User: The target is ribosomal protein S18-alanine N-acetyltransferase from an unclassified Mesosutterella.

Target sequence: MSAAFTLRDMTAGDLPAVMAIELEAFESPWTLADYRSALAGRSRCRVAVDPDGALLGYCVTGQALDEAEVYTIAVSPRARRRGVGRALLRDFFSFSKAGGVSRIFLEVRPSNAAARSLYAGEGFVQVGRRRGYYSCANGGREDALIMERSEPDAA

Starting minibinder sequence: MKIFLTEEEFDRMSPGAQKRAIFDLLAFVREKLDAGKPVSAEDMEALNRLYVMLKEEMEEEGGDSRIEYLYREVKELREQYERLLQ

Expert: All structures and binding effects discussed here are model predictions, not experimental measurements.

User: The first trial is p.Arg20Val + p.Tyr69Ser. The binder's Arg20, in helix 2, lies against target Trp30, Ser37, Ala38, Ser43 and Tyr71, and its Tyr69, in helix 4, against target Glu67. What happens?

Expert: Predicted binding is weaker, so the starting design remains the parent. Val20 reaches only target Trp30 and Tyr71, Ser69 hydrogen-bonds to target Glu67, and binder Ser14 and Ala17 lose Trp30. Reduced packing may be responsible, but this trial cannot separate the mutations.

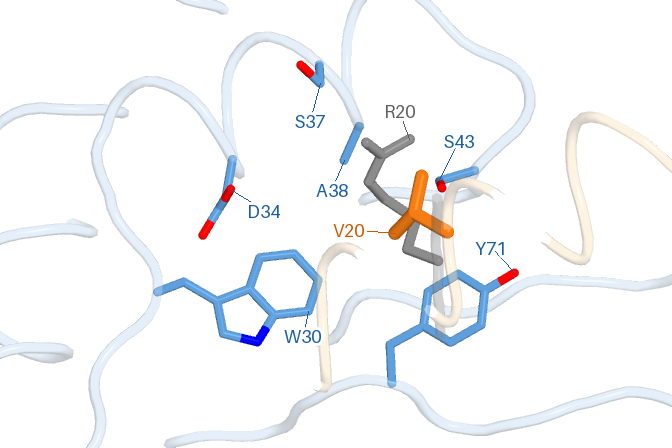
Mutation p.Arg20Val near target Trp30, Ala38 and Tyr71, with the old side chain gray, the new one orange and target residues blue. Dashes in these pictures mark polar contacts in a single prediction; the text goes by what most predictions agree on, which may be fewer bonds.

User: What about p.Tyr69Ser alone, removing the ring that rests on target Glu67?

Expert: Predicted affinity is essentially unchanged, and the parent stays. The serine's hydrogen bond to Glu67 seems a fair exchange for the ring's packing. That points to Val20 as the liability in the previous pair.

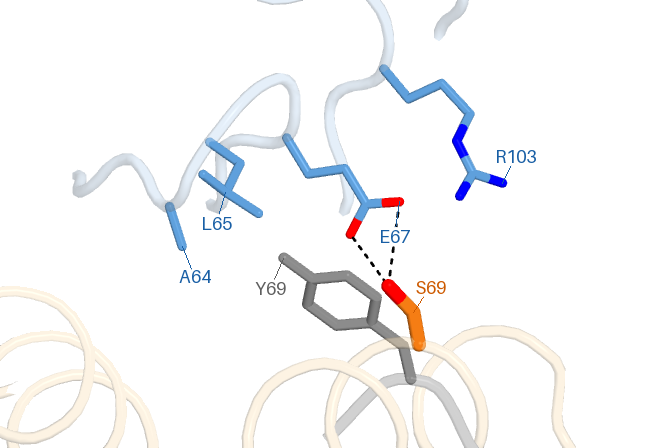
Mutation p.Tyr69Ser with target Leu65, Glu67 and Arg103.

User: Binder Gly16, in helix 2, only grazes target Trp30 and Tyr71. How does p.Gly16Ala fare?

Expert: It is expected to be a weaker binder and is dropped. The new methyl meets Trp30, but binder Ser14 and Ala17 lose that ring, and Ser14 also leaves target Ser28. Although binder Arg20 gains a salt bridge to target Asp34, even a methyl may crowd this spot.

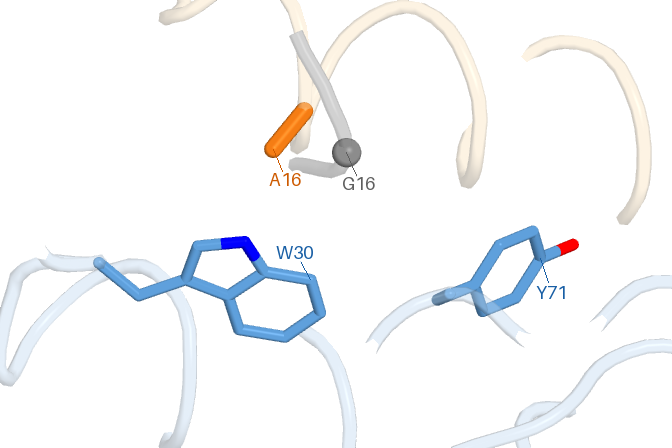
Mutation p.Gly16Ala with target Trp30 and Tyr71.

User: Next is p.Phe23Met + p.Tyr69Ser. Binder Phe23, in helix 2, sits on target Ala64 and Tyr71, and Tyr69 again on target Glu67.

Expert: Predicted affinity increases, and this becomes the parent. Met23 keeps both partners and adds target Gln63, while Ser69 hydrogen-bonds to Glu67. Since the serine alone was neutral, methionine probably supplies the gain, its flexible chain following the target's strand better than a rigid ring.

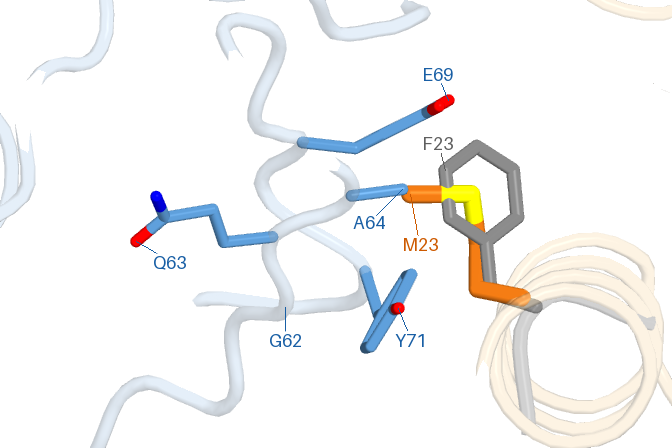
Mutation p.Phe23Met with target Gln63, Ala64 and Tyr71.

User: What does p.Arg20Tyr do, where the arginine spans target Trp30, Ser37, Ala38, Ser43 and Tyr71?

Expert: It is predicted to destabilize the complex severely and is discarded. No reliable binding arrangement emerges, so there are no new contacts to interpret. A broad, stiff ring may not fit where a slender chain does.

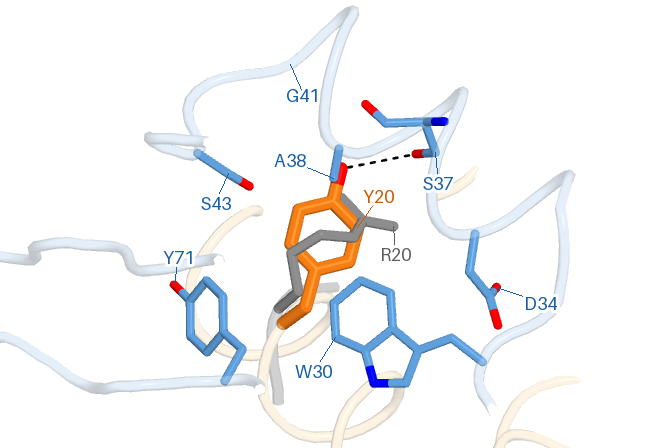
Mutation p.Arg20Tyr with target Trp30, Ala38, Ser43 and Tyr71.

User: Now p.Lys19Thr + p.Asp64Gln. Binder Lys19, in helix 2, touches target Tyr71 and forms salt bridges with Glu69 and Glu107, close to the like-charged Arg130. Binder Asp64, in a loop, pairs with that arginine.

Expert: The predicted effect is negative, so neither is kept. Thr19 still touches target Glu69 and Tyr71, and Gln64 meets target Gly128 and hydrogen-bonds to the Arg129 backbone. Both positions give up their salt bridges, a plausible cost that cannot be assigned to either alone.

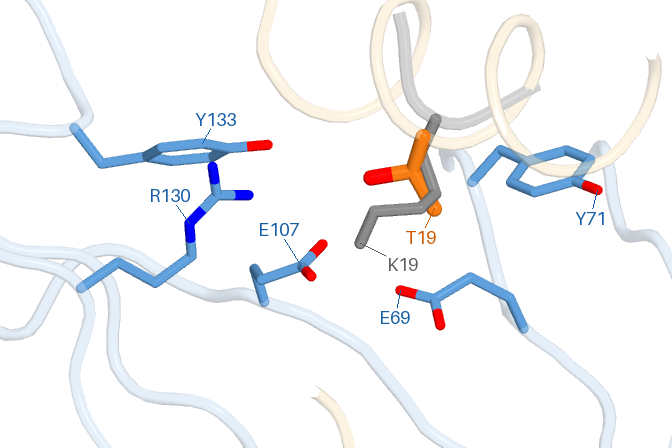
Mutation p.Lys19Thr with target Glu69, Tyr71, Glu107 and Arg130.

User: And p.Ala17Gly + p.Arg20Asn? Binder Ala17, in helix 2, contacts target Trp30 and Asp34, while Arg20 covers the patch from target Trp30 to Tyr71.

Expert: Predicted binding is far weaker, and the parent stands. The binder cannot be placed on the target with any certainty. Glycine may loosen the helix, and asparagine offers little nonpolar surface, but their shares are unknown.

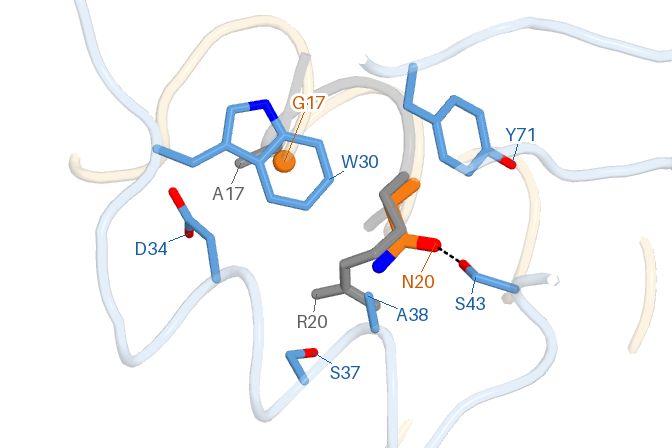
Mutations p.Ala17Gly + p.Arg20Asn with target Trp30, Asp34, Ala38 and Tyr71.

User: How about p.Arg20Glu, reversing the charge beside target Trp30, Ala38 and Tyr71?

Expert: Predicted affinity decreases sharply, and the mutation is rejected. Again there is no trustworthy model of the complex. A carboxylate probably suits this largely nonpolar patch poorly, especially with target Asp34 nearby.

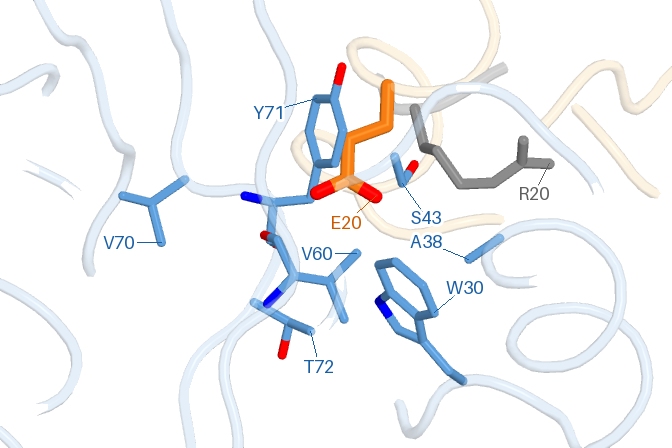
Mutation p.Arg20Glu, laid onto the parent's pose, with target Trp30, Ala38, Ser43 and Tyr71.

User: Binder Tyr81, in helix 4, makes no consistent contact with the target. What comes of p.Tyr81Asn?

Expert: The predicted effect is neutral, and the parent is retained. Asn81 also stays clear of the target, which likely explains the indifference.

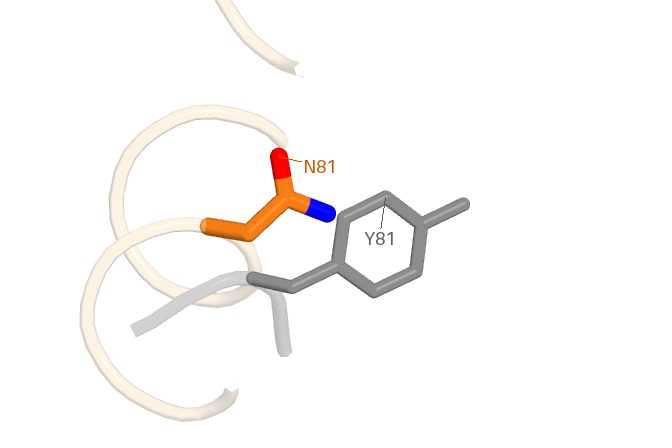
Mutation p.Tyr81Asn, with no target residue close enough to draw.

User: Binder Glu73, on the same helix, just brushes target Ala64. What about p.Glu73Asn?

Expert: This mutation is predicted to stabilize the complex and joins the parent. Asn73 rests on target Leu65 and hydrogen-bonds to Asp66 and Glu67. A neutral amide can plausibly donate hydrogen bonds to acidic residues that would repel glutamate. Elsewhere, binder Met23 gains target Glu67 and Ala68, and binder Arg20 pairs with target Asp34, though binder Ser14 loses target Ser28 and Trp30.

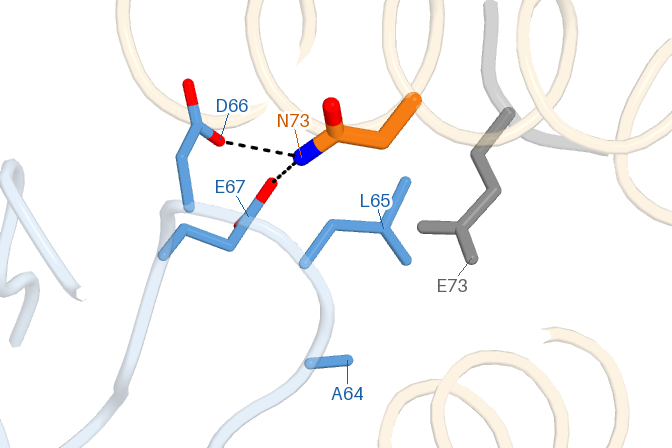
Mutation p.Glu73Asn with target Leu65, Asp66 and Glu67.

User: Then p.Leu70Met. The binder's leucine, also in helix 4, leans on target Glu67.

Expert: Predicted binding is weaker, so leucine stays. Met70 leaves Glu67 and only skims target Glu69, while binder Arg20 trades its salt bridge with target Asp34 for contact with Ser37 and Ala38. Leucine's branched shape seems to fill this spot better.

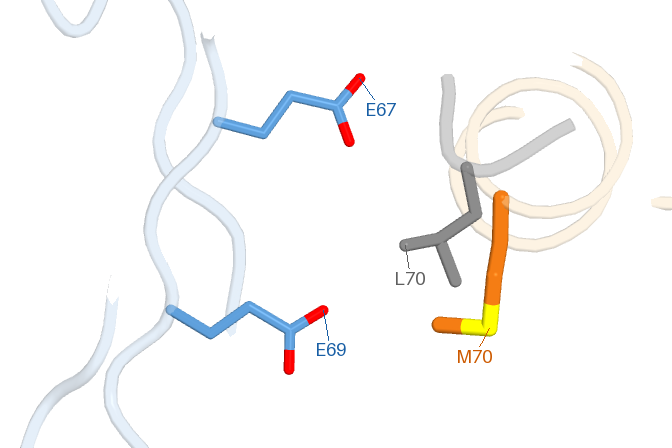
Mutation p.Leu70Met with target Glu67 and Glu69.

User: What happens with p.Lys19Glu, where the lysine touches target Tyr71 and bridges Glu69 and Glu107?

Expert: The variant is expected to be a much weaker binder and is set aside. Glu19 gains a salt bridge to target Arg130 and a hydrogen bond to Tyr133, but it sits near both target glutamates. Turning attraction into repulsion likely outweighs the gains, consistent with the decline in the pair containing Thr19.

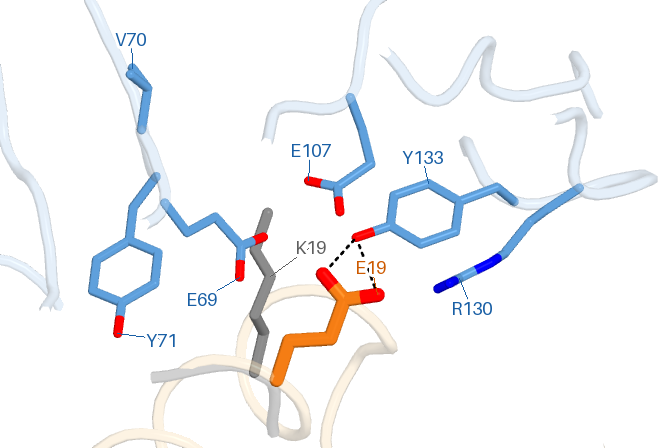
Mutation p.Lys19Glu with target Glu69, Glu107, Arg130 and Tyr133.

User: In the current parent, Arg20 contacts target Trp30 and Tyr71 and pairs with Asp34. What does p.Arg20Ile do?

Expert: Predicted binding is stronger, making this the new parent. Ile20 nestles against target Trp30, Ala38 and Tyr71. The salt bridge goes, but binder Ser14 now hydrogen-bonds to Asp34, and binder Arg66 pairs with target Glu69. A compact hydrophobic side chain apparently suits the two aromatic rings and the alanine.

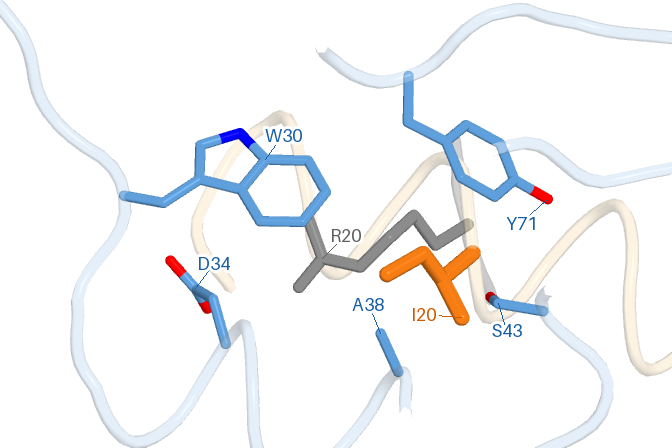
Mutation p.Arg20Ile with target Trp30, Asp34, Ala38 and Tyr71.

User: And p.Ile20Val, shortening the side chain that meets target Trp30, Ala38 and Tyr71?

Expert: Predicted affinity holds about level, and isoleucine is kept. Val20 loses Ala38 but retains both rings, suggesting that they matter most. Valine looked unfavorable in the first trial, so its effect may depend on the rest of the binder; the contacts do not settle why.

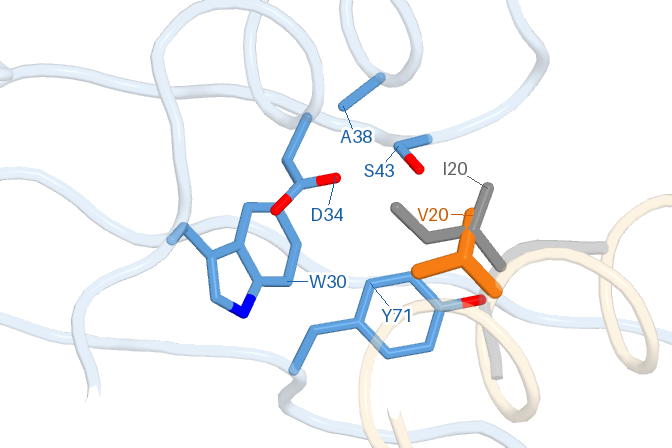
Mutation p.Ile20Val with target Trp30, Ala38 and Tyr71.

User: What about p.Ile20Glu, against those same target residues?

Expert: Predicted affinity decreases, leaving the parent in place. Glu20 touches target Ala38 and Tyr71 and hydrogen-bonds to Ser43, but loses Trp30. Hydrogen bonds from binder Ser14 to target Asp34 and from binder Asp24 to the target Arg42 backbone also disappear. As before, an acid seems a poor match here.

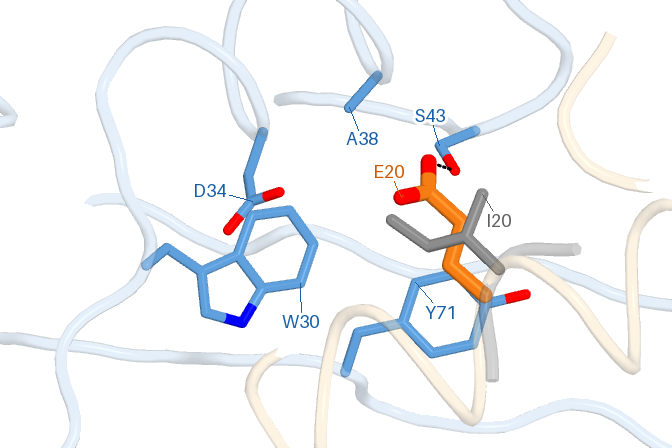
Mutation p.Ile20Glu with target Trp30, Ala38, Ser43 and Tyr71.

User: Next is p.Ile20Gly + p.Asp64Ile. Ile20 sits on target Trp30, Ala38 and Tyr71, while binder Asp64 now only lightly touches target Val127, Gly128, Arg130 and Ile146.

Expert: The pair is predicted to destabilize the complex and is not carried forward. Gly20 scarcely reaches target Tyr71, and Ile64 merely grazes target Val127. Binder Ser65 also loses its hydrogen bond to target Glu148. Emptying the hydrophobic patch is a likely cause, though neither mutation is tested alone.

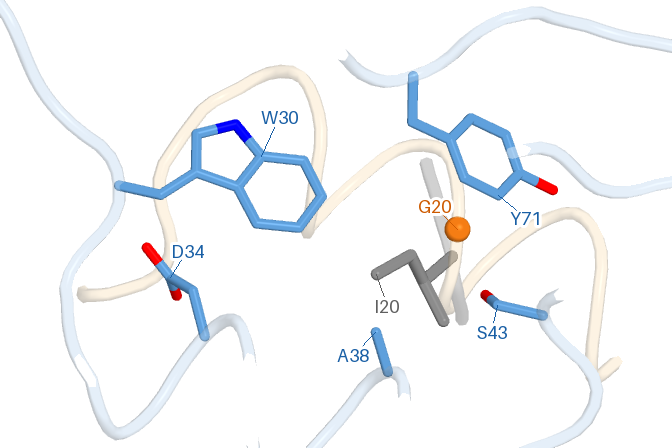
Mutation p.Ile20Gly with target Trp30, Ala38 and Tyr71.

User: Which design comes out best, and what does this target want from a binder?

Expert: The best carries p.Arg20Ile + p.Phe23Met + p.Tyr69Ser + p.Glu73Asn. Its predicted binding is far stronger than the starting design's, and its interface is modelled with confidence.

Final sequence: MKIFLTEEEFDRMSPGAQKIAIMDLLAFVREKLDAGKPVSAEDMEALNRLYVMLKEEMEEEGGDSRIESLYRNVKELREQYERLLQ

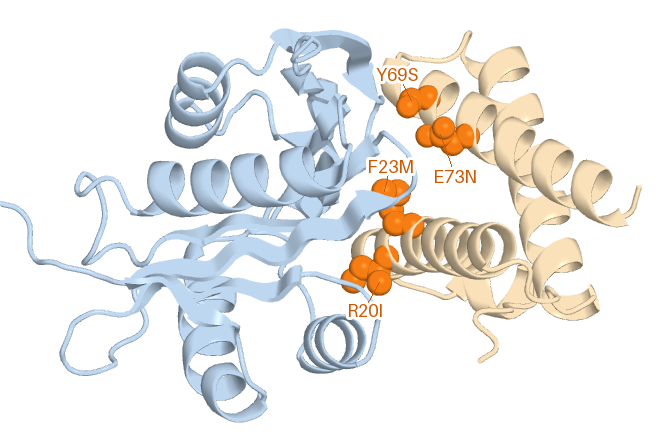
The final complex, with the target pale blue, the binder pale orange and side chains that differ from the start as orange spheres.

On binder helix 2, the predictions favor a positive Lys19 facing target Glu69 and Glu107, isoleucine or valine at 20 against target Trp30 and Tyr71, and a flexible Met23 along target Gln63, Glu67, Ala68 and Tyr71. On helix 4, they favor Leu70 against target Glu67 and a neutral Asn73 hydrogen-bonding to target Asp66 and Glu67. Binder position 69 accepts serine or tyrosine, and position 81 appears to matter little.

Salt bridges from binder Glu31 to target Arg42, Glu57 to target Arg130, Arg66 to target Glu69 and Glu107, and Arg72 to target Asp66 also support the modelled interface, though no trial mutates them.

The predictions argue against acids at binder positions 19, 20 and 73, tyrosine at 20, methionine at 70 and enlarging Gly16. Thr19, Asn20 and Gly20 also look unfavorable, but each appears only alongside another mutation.